Engineer: The target is a bacterial DUF1330 domain-containing protein, possibly one domain of a longer chain, and the binder is a nanobody.

Target sequence: MPKGYLVGHFTLTDKARFMGEYGTKVVAILEECGGKVLVRGGPVAYREGETADIEVVVEFPDSEAAQQCLQSEAYRAIKAGRTDNSSGRLVIVDGV

Starting nanobody: EVQLVESGGGLVQAGGSLRLSCVASGITVEDAYLAWYRQPPGNERDWVATIDGGLIMVADSVKGRFTVSRDNAKNTLYLQMNSLEPEDTATYYCWDSKNDIWGQGTLVTVSS

Computed backbone of the complex, before any changes:
Amino acid sequence: MPKGYLVGHFTLTDKARFMGEYGTKVVAILEECGGKVLVRGGPVAYREGETADIEVVVEFPDSEAAQQCLQSEAYRAIKAGRTDNSSGRLVIVDGV
Amino acid sequence: EVQLVESGGGLVQAGGSLRLSCVASGITVEDAYLAWYRQPPGNERDWVATIDGGLIMVADSVKGRFTVSRDNAKNTLYLQMNSLEPEDTATYYCWDSKNDIWGQGTLVTVSS
Repeated sequence: MPKGYLVGHFTLTDKARFMGEYGTKVVAILEECGGKVLVRGGPVAYREGETADIEVVVEFPDSEAAQQCLQSEAYRAIKAGRTDNSSGRLVIVDGV
Repeated sequence: EVQLVESGGGLVQAGGSLRLSCVASGITVEDAYLAWYRQPPGNERDWVATIDGGLIMVADSVKGRFTVSRDNAKNTLYLQMNSLEPEDTATYYCWDSKNDIWGQGTLVTVSS
């Protein structure tokens, strides 16, 4: 069964609100859902095309677990902290 | 039992510097999701700085003046505060988001 990957690319439009309402809180929620943070804002070794302020990769047991995490009450309670204070992409994809 | 103990606060003149420490027990700071917050008198706690995983980020209001770091051997989180201004006056807290544990705070007073 392939792992599920939550992949995010965010440009912050309000850094303080993003971090205070979402960024500092989300990791505990993702881990409670079985997520393992593999990438969170580390140095970018290569850039091509459109860039972001934060790159995120979180590994889950499968993509259904990742989807259930984003549908959880805990995640939904903080989601606006991300969507109101950043632009970018968030996707869930299967690994190999 | 997770505990976080802040220290290093005090009274300092504007333009001065302080280094805050947050000593952790019951967790390993290298693996933890820790952040610095501050609470100005009569106000809510505001996020100041984060160092967790690969993410190092500070609030724009303190960018270029504050640096967050950790010493894994001492299990300690640091906040280096330079070029302090009166508006930096607050109680400073470290926070472990995974366990929802706050330290007791350390008061920083910046006089003009």

Where does the nanobody sit?

Analyst: Across a helical stretch of the target, from K15 to E31, and the neighboring strands around L12, R40 and I54. Numbering is sequential along each chain, not an antibody scheme. All structures and binding outcomes here are computed predictions, and none has been measured.

The binder's CDR2 and framework W47 gather around target M19, while Y33 in CDR1 meets V27 and W95 in CDR3 covers T24 and K25. Binder D52, D60 and K98 form salt bridges with target R40, K15 and E31, respectively.

Engineer: What does the swap G54T in the binder's CDR2 do?

Analyst: The design ranks worse. Glycine only grazes target R40, G41 and G42. Threonine hydrogen-bonds to the R40 backbone, but binder L55 loses its own backbone bond there, apparently a poor trade.

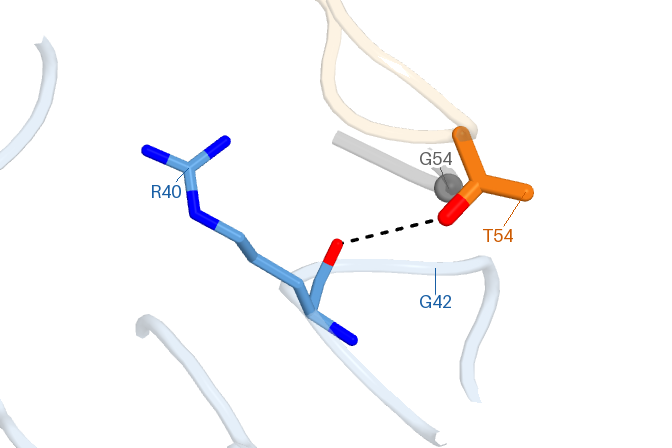
G54T beside target R40 and G42, with the old side chain gray, the new one orange and target residues blue. Each close-up shows one of several predicted models, with close polar atoms joined by dashes; only those that persist from model to model count as bonds in the text.

Engineer: And G54I?

Analyst: The calculation disfavors it too. Isoleucine merely brushes target G42. The same L55 backbone bond goes, and binder M57 leaves target L12 and I54. A branched side chain may distort this turn, so the start remains the running best.

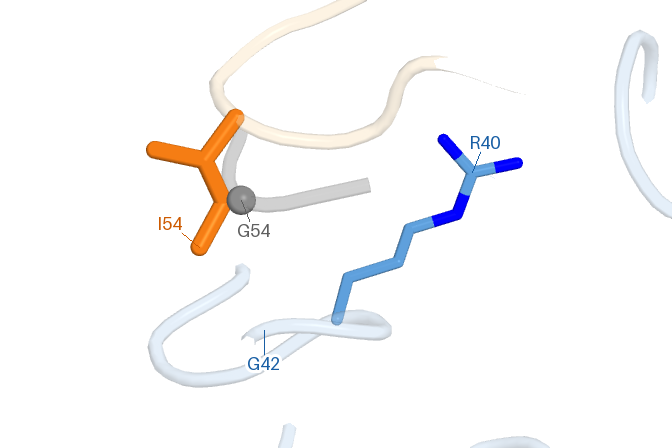
G54I with target R40 and G42.

Engineer: What about G53P, next door?

Analyst: The modelled interface improves, making this the running best. Glycine has no lasting contact, and proline only skims target R40. Binder G54 gains a backbone hydrogen bond with target G42, and K98 reaches V27, although the L55 bond to R40 and the Y33 bond to E31 disappear. Proline probably helps by restricting the loop's shape.

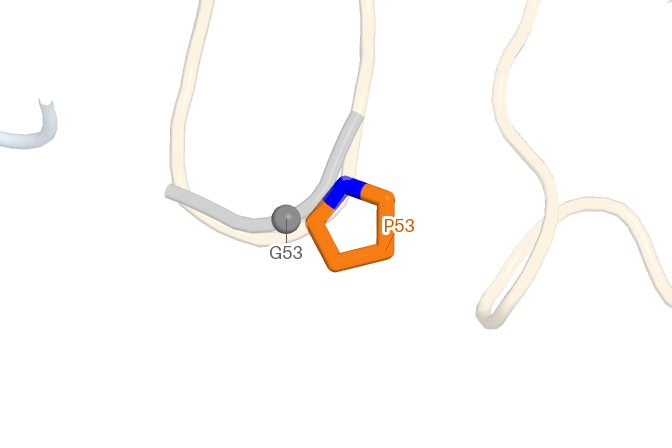
G53P, with no target residue near enough to draw.

Engineer: How do Y33E, W95Y and K98I fare together?

Analyst: They rank far worse. Binder E33 keeps contact with target V27 and pairs with R40. However, Y95 hardly reaches T24, which tryptophan covers, and I98 lies against V27 and A28 without lysine's salt bridge to E31. Those losses may outweigh the new pairing, but no single swap can be blamed.

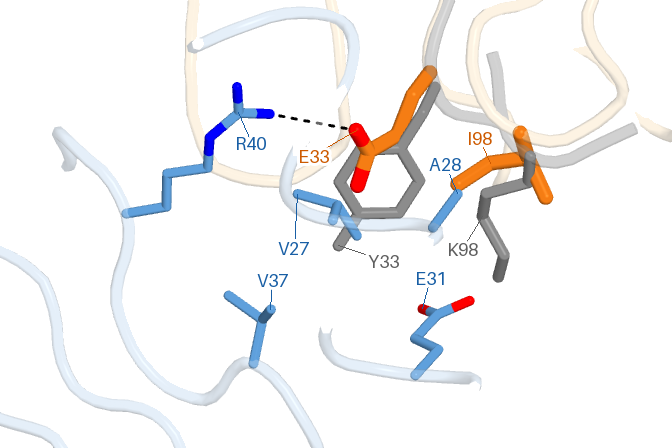
K98I and Y33E with target V27, A28, E31, V37 and R40.

Engineer: What happens with M57W in CDR2?

Analyst: The modelled interface deteriorates. Tryptophan meets target L12, K15, M19 and I54 just as methionine does, while binder K98 slips off V27. The contacts offer little explanation.

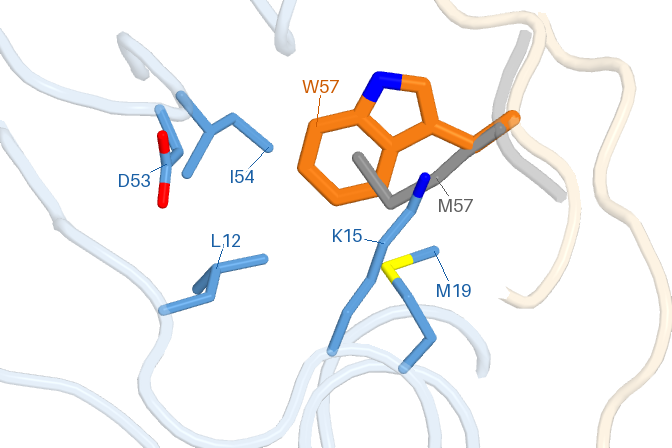
M57W among target L12, K15, M19, D53 and I54.

Engineer: Does reversing a CDR1 charge with E30K matter?

Analyst: The ranking is essentially unchanged. Neither side chain holds a contact with the target, which probably explains the indifference. The running best keeps E30.

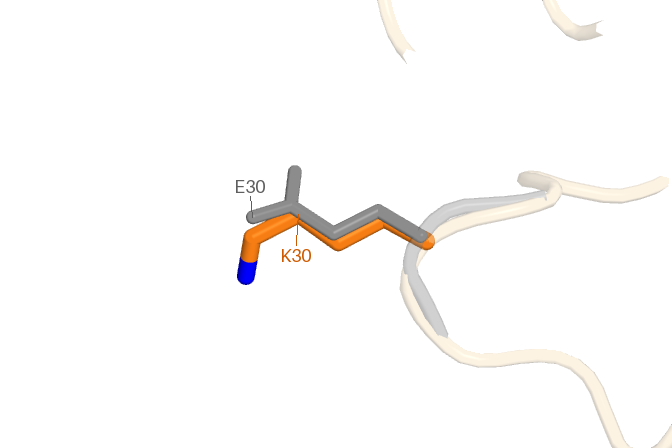
E30K, with no target residue within drawing range.

Engineer: What comes of A35S, L55I and I56K together?

Analyst: The calculation favors them, and all three enter the running best. Binder L55 rests against target R40 and G41, whereas I55 meets M19 and R40. Position 35 still only grazes T24, and 56 stays out of contact. Binder D52 settles against R40, while M57 loses L12 and K98 loses V27. Nonpolar contact with M19 could help, but the credit cannot be divided.

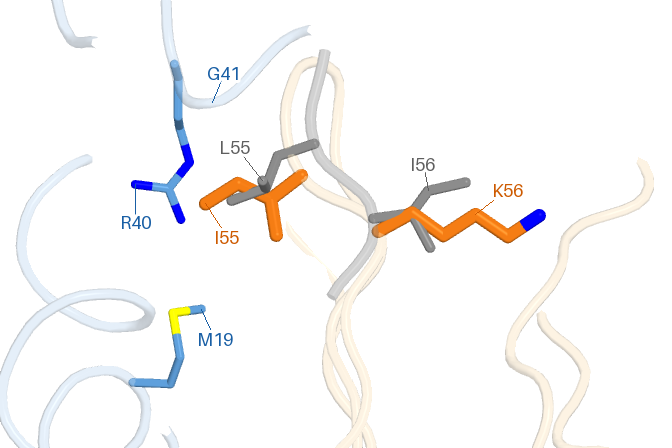
L55I and I56K with target M19, R40 and G41.

Engineer: How does G54N do on that background?

Analyst: It ranks far worse. Asparagine presses against target R40, which glycine only skims, but binder D52 loses its close fit there. Binder I55 also leaves M19, and K98 loosens against E31. As with threonine and isoleucine, a side chain here seems to disturb its neighbors.

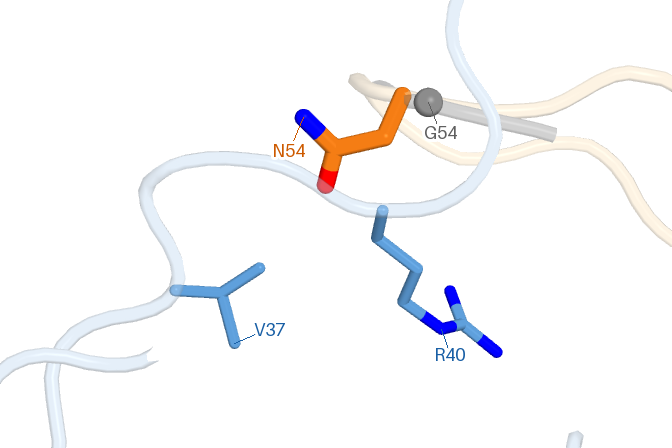
G54N near target V37 and R40.

Engineer: And S97H, in CDR3?

Analyst: It is disfavored by the calculation. Histidine keeps serine's hydrogen bond to the target T24 backbone and adds contact with that residue. Despite gains elsewhere, binder W95 loses target K25 and W47 loses G20, so the ring may shift both tryptophans.

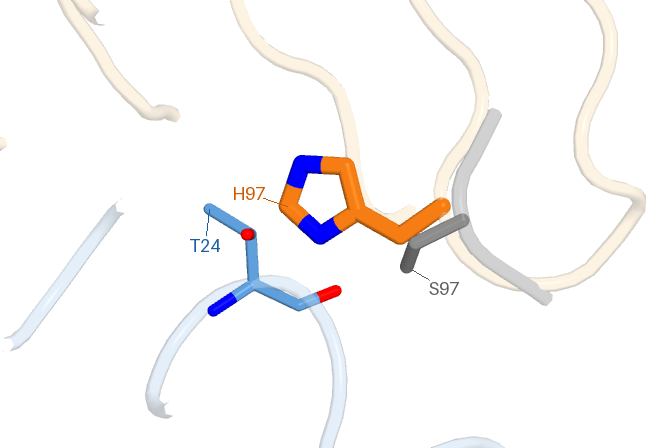
S97H beside target T24.

Engineer: What does Y33H do?

Analyst: The modelled interface deteriorates sharply. Histidine retains tyrosine's contact with target V27 and adds a hydrogen bond to E31, but binder K98 fits less closely against E31 and I55 loses M19. The smaller, more polar ring may support the surrounding interface less well.

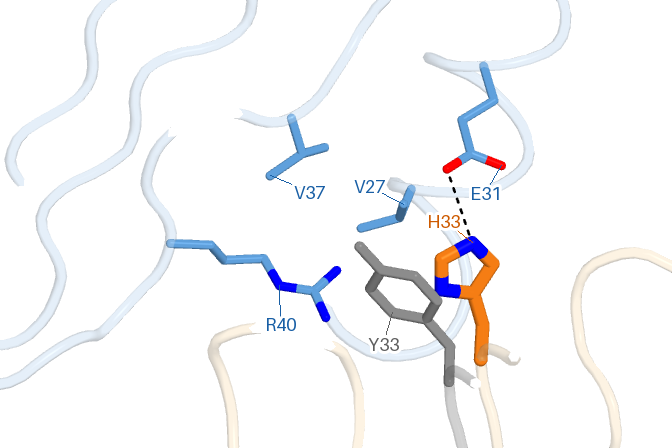
Y33H with target V27, E31, V37 and R40.

Engineer: What about K98R?

Analyst: It ranks about level with the running best, which keeps lysine. Arginine preserves the salt bridge to target E31 with less close contact, and binder Y33 picks up R40. Either positive side chain seems to serve.

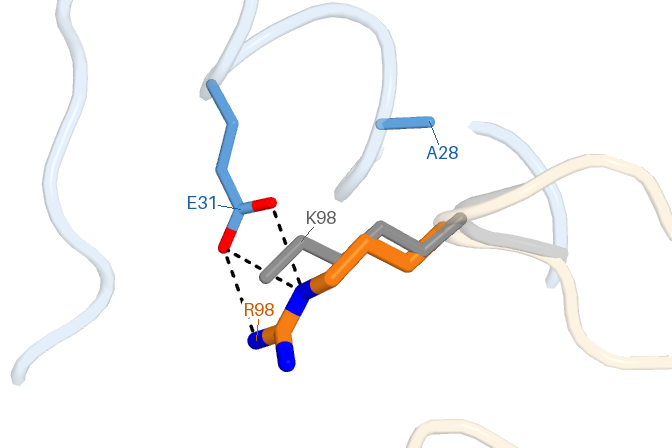
K98R with target A28 and E31.

Engineer: What does M57W do in the current running best?

Analyst: This time the design ranks better, and the swap is carried forward. Methionine here touches target K15, M19 and I54. Tryptophan keeps those and recovers L12, though binder D60 loses its salt bridge to K15. In the earlier background methionine already reaches L12, so the larger ring may pay off only when there is a gap to fill.

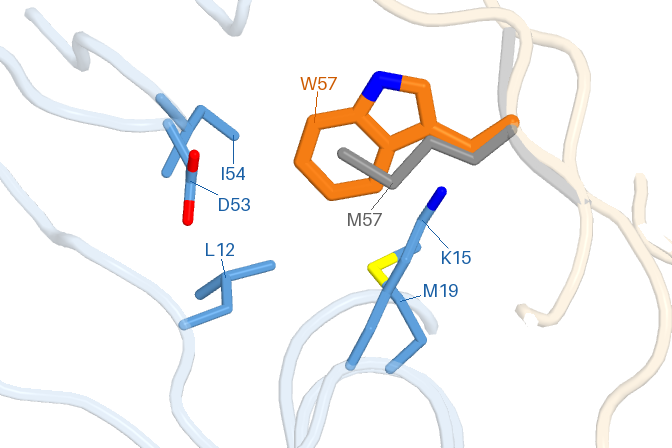
M57W with target L12, K15, M19, D53 and I54.

Engineer: How do Y33L, T50V and W57D work out together?

Analyst: The calculation disfavors the combination. Binder L33 keeps target V27 and adds A28, while position 50 moves from M19 to T24. Binder D57 forms a salt bridge with K15 but gives up tryptophan's nonpolar contacts, and I55 also leaves M19. Uncovering that patch is a plausible cost, though the swaps are not separated.

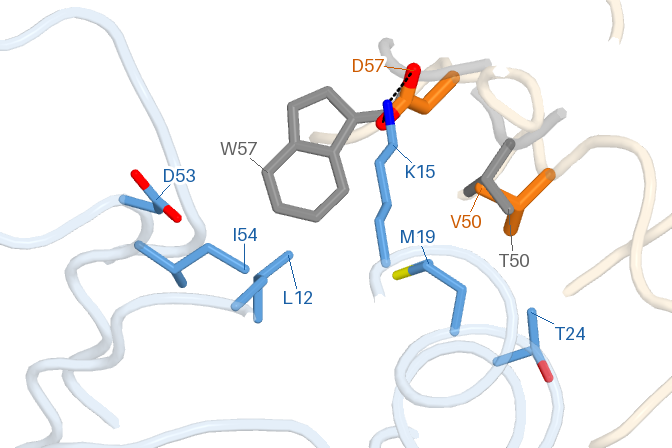
W57D and T50V with target L12, K15, M19, T24, D53 and I54.

Engineer: And I55T?

Analyst: That design ranks far worse. Isoleucine lies against target M19, R40 and G41, whereas threonine offers a hydrogen bond to the R40 backbone instead. Binder W57 shifts from L12 and K15 toward R40 and G41, and D52 loosens against R40. Nonpolar bulk at 55 probably holds this cluster together.

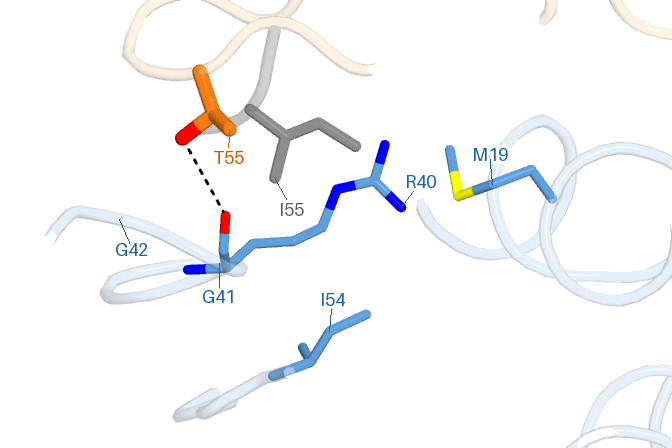
I55T with target M19, R40, G41, G42 and I54.

Engineer: What is the effect of W57Q?

Analyst: The modelled interface deteriorates greatly. Glutamine hydrogen-bonds to target K15, and binder D60 regains its salt bridge, but tryptophan's cover over L12, K15, M19 and I54 is gone. Polar bonds to an exposed lysine seem a poor substitute for burying that surface.

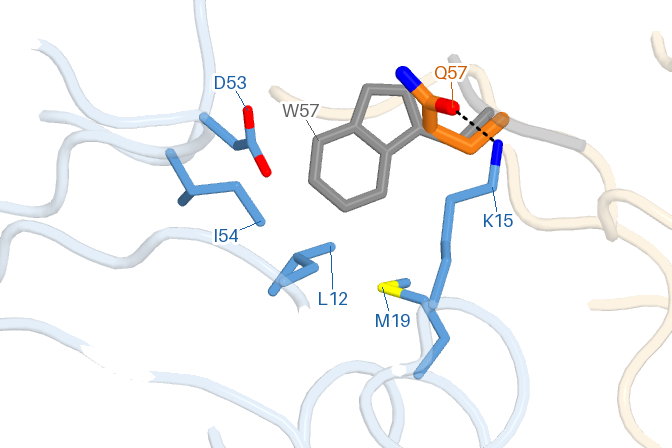
W57Q with target L12, K15, M19, D53 and I54.

Engineer: And I55L, restoring the original residue?

Analyst: The calculation sees little difference, so isoleucine stays. Leucine keeps target M19 and R40, exchanging G41 for I54. Nonpolar bulk appears to matter more than branching, which also cautions against crediting L55I for the earlier three-swap gain.

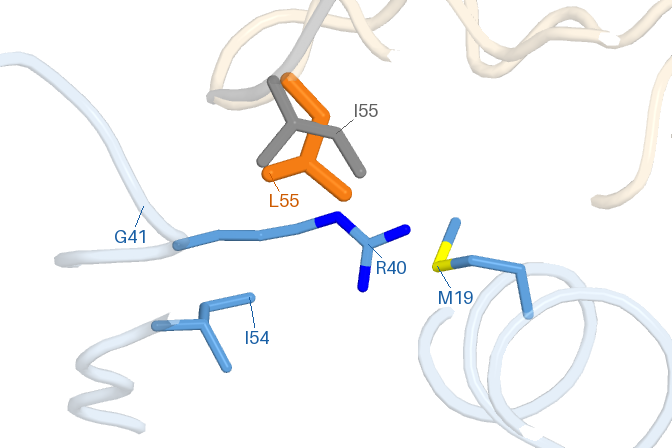
I55L with target M19, R40, G41 and I54.

Engineer: What about T50W?

Analyst: It is strongly disfavored. Threonine touches target M19, and tryptophan extends to T24 and R40 as well. Yet binder D52 loses its snug fit against R40 and I55 loses M19, suggesting that the ring crowds its neighbors out.

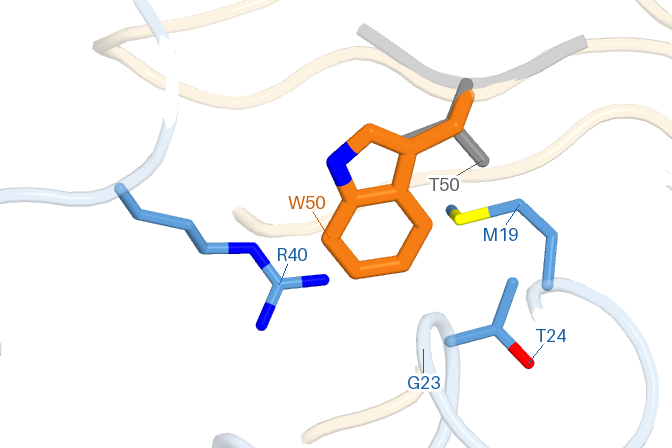
T50W with target M19, G23, T24 and R40.

Engineer: And Y33A?

Analyst: It ranks far worse. Alanine cannot reach target V27, and binder D52 and K98 lose close contact with R40 and E31. Together with the histidine result, this suggests that tyrosine braces its neighbors besides covering V27.

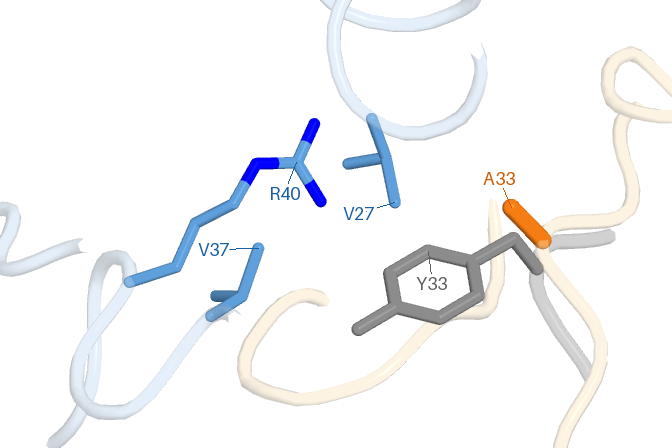
Y33A with target V27, V37 and R40.

Engineer: Which design is the best overall?

Analyst: The one carrying A35S, G53P, L55I, I56K and M57W. It ranks far better than the start, and its interface is predicted with confidence.

Final nanobody: EVQLVESGGGLVQAGGSLRLSCVASGITVEDAYLSWYRQPPGNERDWVATIDPGIKWVADSVKGRFTVSRDNAKNTLYLQMNSLEPEDTATYYCWDSKNDIWGQGTLVTVSS

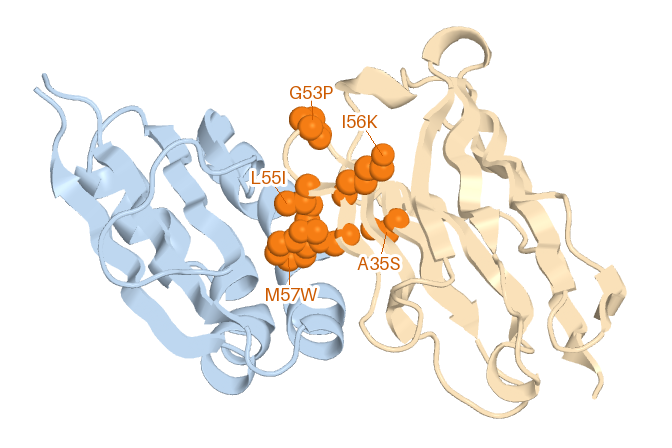
The final complex, with the target pale blue, the binder pale orange and side chains that differ from the start as orange spheres.

Engineer: So what does this target want from a binder?

Analyst: The predictions favor nonpolar cover over target L12, K15, M19 and I54. That means isoleucine or leucine at binder 55 and, with the final CDR2, tryptophan at 57, alongside W47 and a compact T50. They favor proline at 53, glycine at 54, tyrosine at 33 against target V27, and lysine or arginine at 98 facing E31.

The best design also keeps binder D52 paired with target R40, and Y37, W95 and S97 around T24, though only the serine is swapped on its own. The calculations argue against polar replacements at 55 and 57, smaller residues at 33, bulky rings at 50 and 97, and side chains at 54. Here an added hydrogen bond or salt bridge is not predicted to make up for disturbing the nonpolar contacts around it.